How can a helical minibinder cover a surface where oily side chains lie among charged and polar ones? The site on HapK, a REDY-like protein from Actinomycetes, spreads this mixture across helices, strands and loops, and any polar group buried there needs a partner to replace its water. All structures and outcomes here are computed, and none has been checked by experiment.

The target sequence: MLRAVYVRTLKPGVTDEQFIEAWMPPGTTLDSYPARVSISHSLTDERQVISVFEVDIPAEHLADALPGLVHPDSAQRLSEVVESTQLEAVYEEATSFGKPHQSGFVSPPTRS

The starting binder: SLPELSYDQALAQAQAQVARLRAAREAAKSGSKRANTQLFLELFALYGLGDRLFIRMKSTADRQRVQDRVMELLQ

Predicted complex (target, then binder):
Amino acid sequence: MLRAVYVRTLKPGVTDEQFIEAWMPPGTTLDSYPARVSISHSLTDERQVISVFEVDIPAEHLADALPGLVHPDSAQRLSEVVESTQLEAVYEEATSFGKPHQSGFVSPPTRS
Amino acid sequence: SLPELSYDQALAQAQAQVARLRAAREAAKSGSKRANTQLFLELFALYGLGDRLFIRMKSTADRQRVQDRVMELLQ
Repeated sequence: MLRAVYVRTLKPGVTDEQFIEAWMPPGTTLDSYPARVSISHSLTDERQVISVFEVDIPAEHLADALPGLVHPDSAQRLSEVVESTQLEAVYEEATSFGKPHQSGFVSPPTRS
Repeated sequence: SLPELSYDQALAQAQAQVARLRAAREAAKSGSKRANTQLFLELFALYGLGDRLFIRMKSTADRQRVQDRVMELLQ
């Protein structure tokens, strides 16, 4: 499991929808996106966002999968909505544990 | 805040990234997991040119010229 992590400050007035549209490949929807993505806003700087792409693809197929993950014009399109980038890095998962998250919303699951 | 990049400065860095990507593609022919992971990192860095270069350029036309040259070199 690889995690591609971005910490970015969006330009004033940029919505999450405009930000996602900048890098979302053509013909792809939130429901059809072929990887798990979370986008989180800083509680102290509302324009700062963390994007985490969870990539669980065999190493030999990683390069071929990339066009389904990122718009071919994403570099130019992102330059119109991003003011600055604080981190761009890829991490390999060492361990994971605890309660699973549910997709679609960033919230703890209701206890059973 | 980083200083503004000229077309020539941005192009030089983009060309260097394309060269790294080409070397990584050649190395990945070995099929090793490490080489394939490195290829992914270099491809990912190519998409990161927006974050590193294009946000530092004022001219939309210059951004497009760099992007067009990158795509040409990747063919």

The binder's second helix makes most of the contacts, with some help from its third. Each mutant is built on, and compared with, the best design so far, called the incumbent. Swaps always refer to the binder.

Leu39Glu/Asp51Glu/Phe54Trp is expected to help and becomes the incumbent. Glu51 keeps the salt bridge to target Arg8 and the hydrogen bond to target Thr85, and now also reaches target Leu78. Positions 39 and 54 keep their partners, so glutamate's extra length is a plausible explanation, though it is not tested alone.

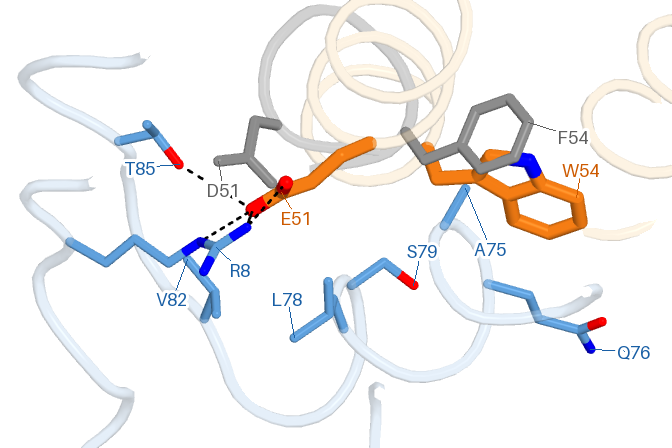
Asp51Glu and Phe54Trp near target Arg8, Gln76 and Thr85, with old side chains gray, new ones orange and target residues blue. These views use one predicted model apiece and draw its polar contacts as dashes; the text follows the consensus of the predictions, so the two can differ.

With Leu21Val/Phe40Gly/Gly50Leu, computed binding goes up sharply, and all three swaps are carried forward. Removing the ring gives up packing against target Leu2, Leu62, Leu66 and Val90, but binder Thr37 gains contact with target Ala59 and a hydrogen bond to the backbone of target Glu60. The helix may sit more comfortably. Val21 is outside the interface, and Leu50 only grazes target Ala75.

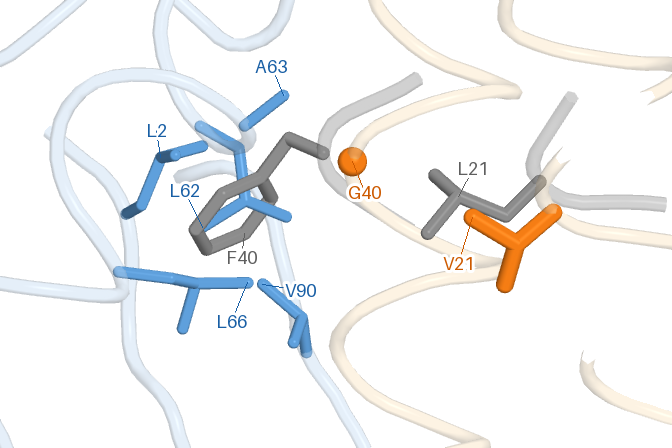
Phe40Gly and Leu21Val, with target Leu2, Leu62, Leu66 and Val90.

Asn36Lys/Thr37Ile/Gln38Glu leaves predicted binding about level, so the incumbent stays. Lys36 still meets target Glu60, and position 38 has no regular partner. Ile37 lacks threonine's hydroxyl and loses the hydrogen bond, but its packing against target Ala59 and Glu60 may compensate.

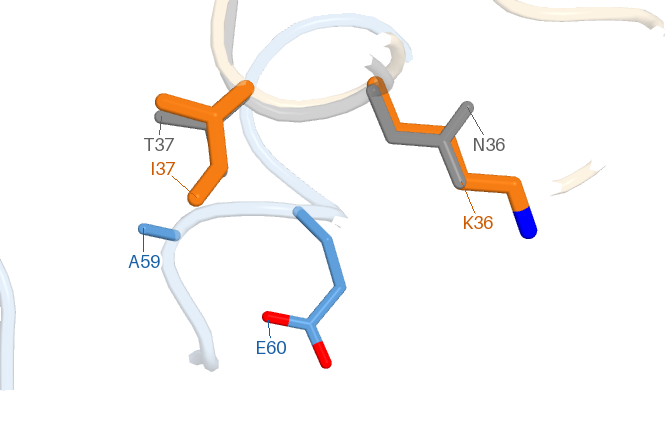
Thr37Ile and Asn36Lys beside target Ala59 and Glu60.

Lys33Arg/Glu39Phe/Gly40Met is a far poorer predicted binder. Met40 reaches target Leu2, Val55, Leu62 and Val90, and Arg33 pairs with target Glu92. However, the binder moves, and its Asn36 and Thr37 let go of target Ala59 and Glu60. The new contacts apparently cannot repay that displacement.

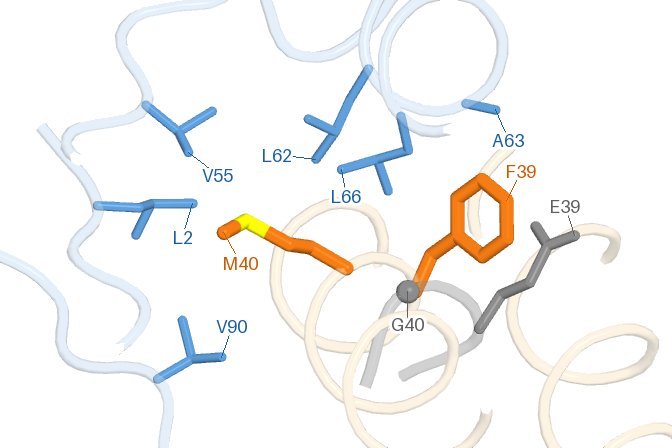
Gly40Met and Glu39Phe with target Leu2, Val55, Leu62 and Ala63.

Thr37Arg/Gln15Arg/Gln67Asn makes little difference to computed binding. Arg37 stays against target Ala59 without the backbone hydrogen bond, again suggesting that this bond is dispensable. Positions 15 and 67 make no lasting contact before or after.

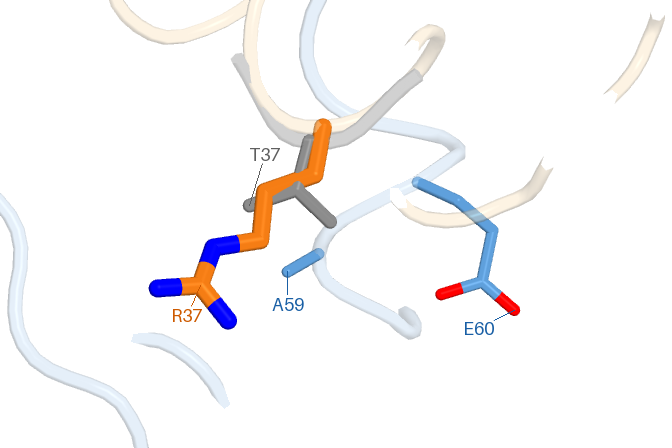
Thr37Arg beside target Ala59 and Glu60.

Gly48Glu/Leu50Tyr is expected to hurt badly. Neither new side chain finds a steady partner, the binder shifts, and its Glu51 leaves target Ala75 and Leu78. Gly48 lies near target Glu88, so a glutamate there could bring both crowding and charge repulsion.

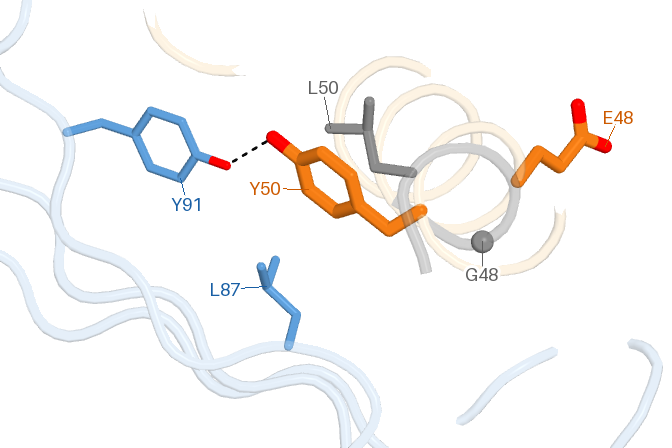
Gly48Glu and Leu50Tyr with target Leu87 and Tyr91, the old binder superimposed on the new pose.

Computed binding goes down steeply with Phe44Asp/Leu49Ala/Leu50Tyr. Phe44 rests against target Tyr6, Leu66, Glu88, Ala89 and Val90, whereas Asp44 only hydrogen-bonds to that tyrosine. The binder changes position, with Tyr50 touching target Ala75 and Ala49 out of contact. Replacing a broad hydrophobic ring with a small charge is the likeliest cost.

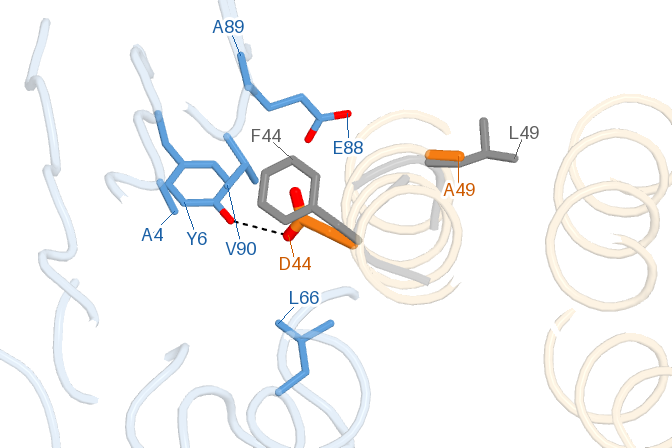
Phe44Asp and Leu49Ala with target Tyr6, Leu66 and Val90.

Asn36Leu/Gly40Ala/Ile55Arg gives a much poorer predicted binder. Leu36 stays on target Glu60, and Ala40 meets target Leu62 and Ala63. Arg55 hydrogen-bonds to target Thr85 while binder Glu51 loses its own bond there, suggesting competition for one partner. Binder Thr37 loses its hydrogen bond too.

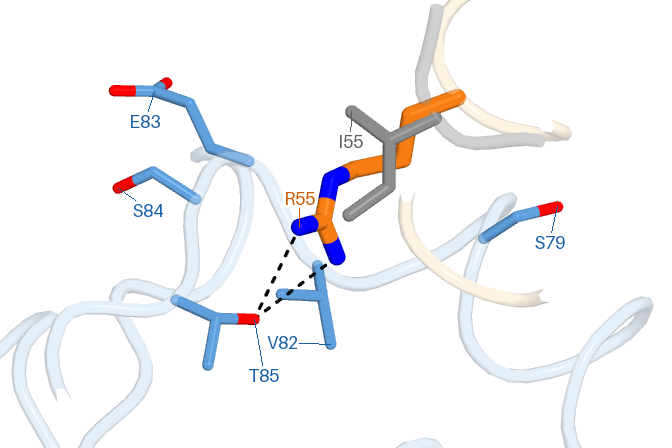
Ile55Arg among target Ser79, Val82, Glu83, Ser84 and Thr85.

For Leu43Val/Gly48Tyr, computed binding falls a long way. Val43 retains contact with target Leu66. Tyr48 presses against target Thr85 and Glu88, and the salt bridge from binder Arg52 to that glutamate disappears. The ring may occupy room that the charged pair needs.

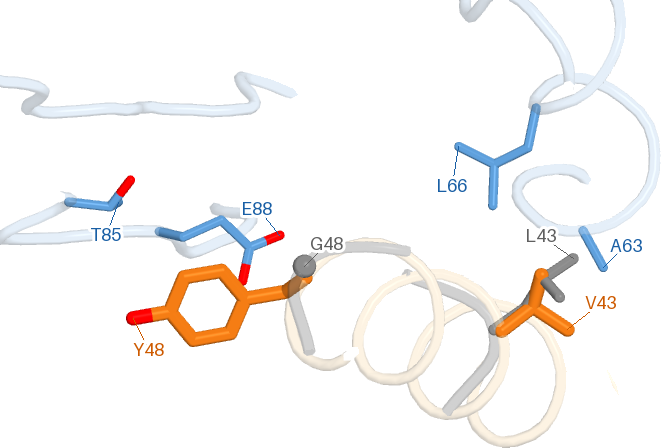
Leu43Val and Gly48Tyr with target Leu66, Thr85 and Glu88.

Leu49Tyr/Thr60Ser/Arg63Leu is expected to hurt. None of the new residues holds a contact with the target. Leu49 and Thr60 were marginal already, so losing the salt bridge between binder Arg63 and target Glu80 may be part of the cost.

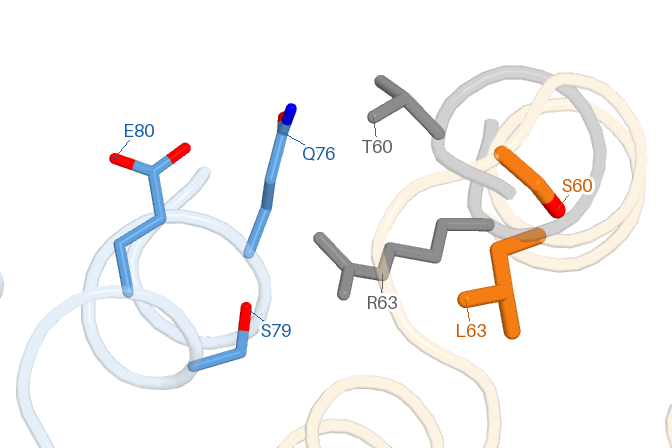
Arg63Leu and Thr60Ser near target Gln76, Ser79 and Glu80.

Lys33Met/Gly40Ser/Phe44Pro is a far poorer predicted binder. It cannot be placed reliably on the target, so its contacts are unknown. Proline is the natural suspect: it removes the aromatic packing and lacks the backbone amide hydrogen that a helix needs.

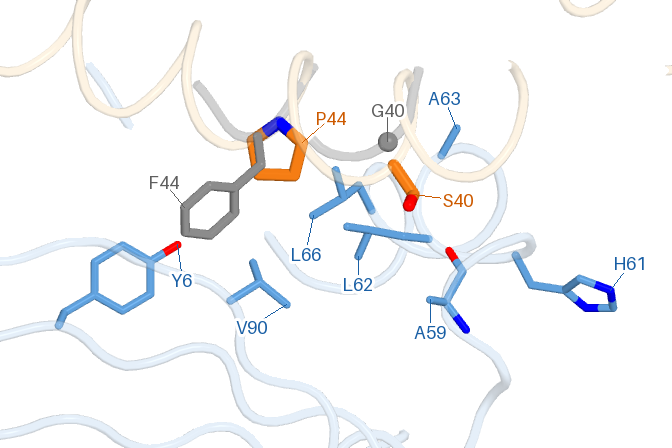
Phe44Pro and Gly40Ser superimposed on the incumbent's pose, with target Tyr6, Leu62, Leu66 and Val90.

Asn36Ile/Gly40Lys/Ile55Gln also sends computed binding far down, leaving no trustworthy placement. Lys40 would bring a charge toward target Leu62 and Leu66, while Gln55 would put an amide where isoleucine meets target Val82. Either could be costly to bury.

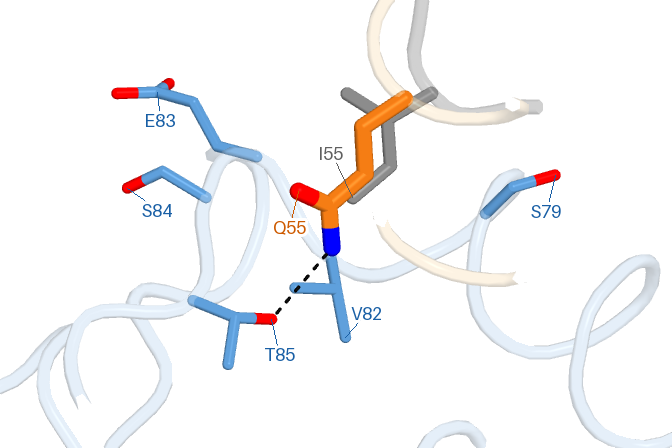
Ile55Gln with target Ser79, Val82 and Glu83.

With Ser1Asn/Thr37Arg/Thr60Lys, computed binding goes down. Lys60 gains a salt bridge to target Glu80, and Asn1 stays clear of the interface. Arg37 loses the hydrogen bond, as before, while binder Glu51 and Ile55 lose target Ala75 and Glu83, respectively. These mixed changes do not clearly explain the result.

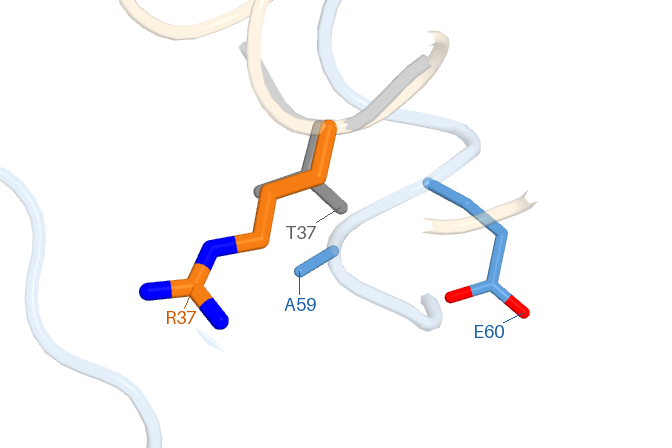
Thr37Arg with target Ala59 and Glu60.

Gly40Ala/Trp54Phe is a better predicted binder and takes over as the incumbent. Alanine's methyl group rests on target Leu62 and Ala63, which glycine hardly reaches, and alanine generally favors helices. Phe54 keeps target Ala75 and Gln76 as partners, while binder Gln64 and Gln67 gain contacts with that glutamine. Either swap could be responsible, but Ala40 now looks an unlikely cause of the earlier loss alongside Ile55Arg.

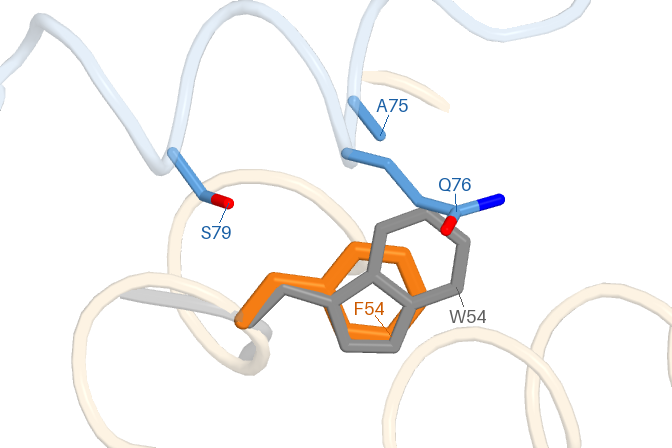
Trp54Phe beside target Ala75, Gln76 and Ser79.

Glu39Met/Gln64Asn is expected neither to help nor to hurt. Met39 loosens its contact with target Ala63, and the shorter Asn64 loses the hydrogen bond to target Gln76. Both interactions seem to contribute little.

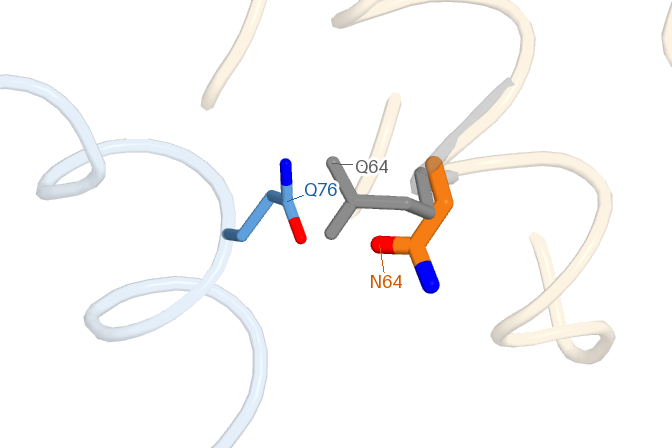
Gln64Asn beside target Gln76.

Computed binding holds steady with Thr37Tyr/Ala40Tyr. Both rings reach target Leu2 and Leu62, and position 37 trades its hydrogen bond to target Glu60 for one to target Glu92. Position 40 can therefore accept bulk, at least with this neighbor, and size alone does not explain its behavior.

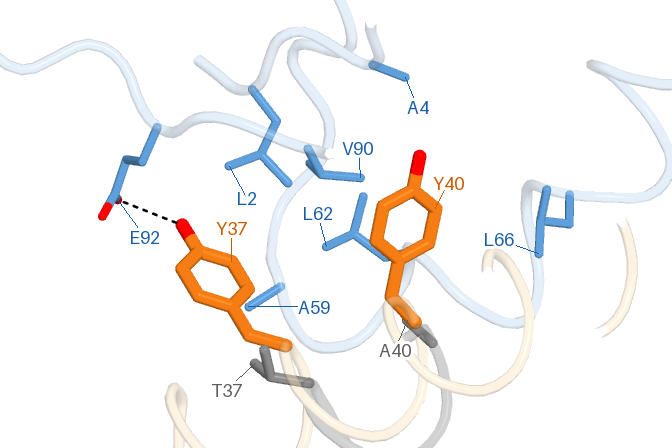
Ala40Tyr and Thr37Tyr with target Leu2, Leu62, Val90 and Glu92.

Glu39Arg/Leu41Ala/Gly48Ser roughly matches the incumbent in predicted binding. Arg39 adds a salt bridge to target Asp64, Ala41 gives up a faint contact, and binder Glu51 loses its hydrogen bond. Ser48 touches target Glu88 without breaking its pairing with binder Arg52, suggesting that a small side chain fits here.

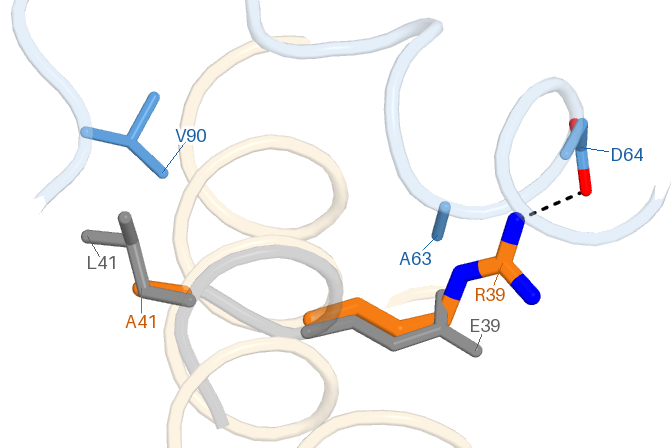
Glu39Arg and Leu41Ala with target Ala63, Asp64 and Val90.

Glu39Tyr/Ala40Gly/Gln67Trp leaves computed binding essentially unchanged. Tyr39 stays on target Ala63, and Trp67 moves from target Gln76 to Pro72. That contact, or a regained salt bridge from binder Arg63 to target Glu80, may offset the lost alanine packing.

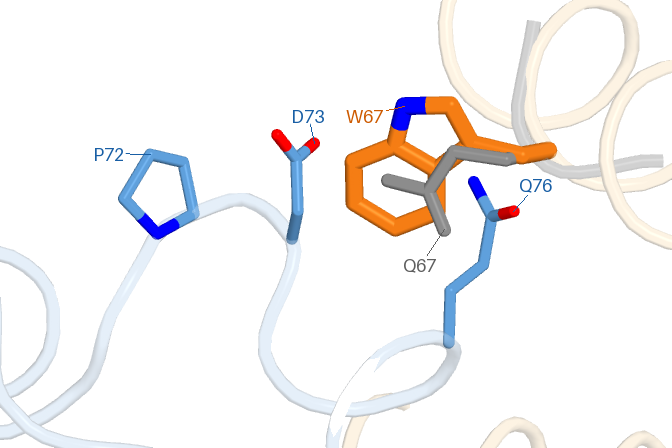
Gln67Trp near target Pro72, Asp73 and Gln76.

Thr37Phe/Arg63His is expected to hurt. Phe37 reaches target Leu2 and Leu62 but forfeits the hydrogen bond, and binder Lys33 leaves target Glu60. His63 bonds to target Gln76 but is probably neutral. Since position 37 has tolerated a ring, losing positive charge near target Glu80 is a possible cause.

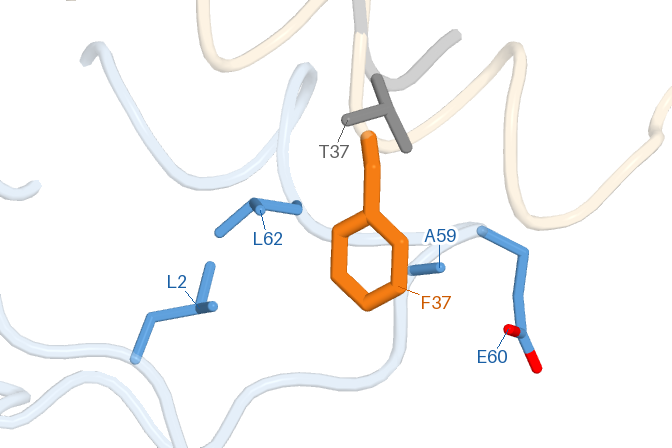
Thr37Phe with target Leu2, Ala59, Glu60 and Leu62.

The best design overall is thus the Gly40Ala/Trp54Phe mutant. It differs from the start by Leu21Val/Leu39Glu/Phe40Ala/Gly50Leu/Asp51Glu and is a far better predicted binder, with a confidently modelled interface.

Its sequence: SLPELSYDQALAQAQAQVARVRAAREAAKSGSKRANTQEALELFALYGLLERLFIRMKSTADRQRVQDRVMELLQ

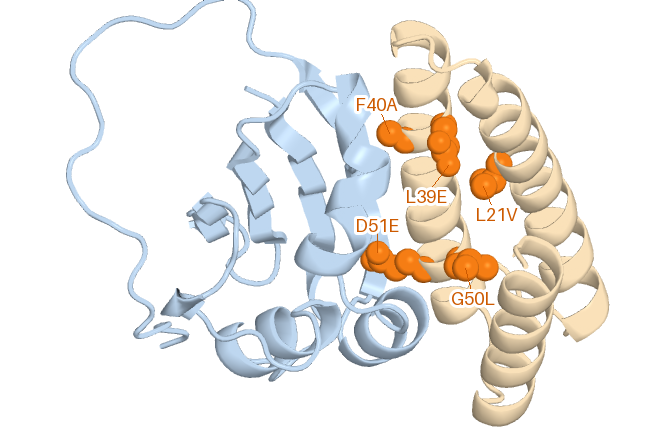
The final complex, with the target pale blue, the binder pale orange and side chains that differ from the start as orange spheres.

The predictions favor a hydrophobic face on the binder's second helix: Phe44 against target Ala4, Leu62, Leu66 and Val90, flanked by binder Leu43 and Tyr47. Farther along, they favor an aromatic ring at 54 and nonpolar Ile55. Binder Glu51 and Arg52 supply complementary charges to target Arg8 and Glu88, and Arg63 seems worth keeping near target Glu80.

The best predicted binders carry alanine or glycine at 40, although tyrosine is tolerated alongside Tyr37. Position 48 suits glycine or serine, while 37 and 39 are more permissive. Because the swaps come in groups, individual blame remains an inference, but the predictions argue against aspartate or proline at 44, large residues at 48, lysine or methionine at 40, and long polar side chains at 55.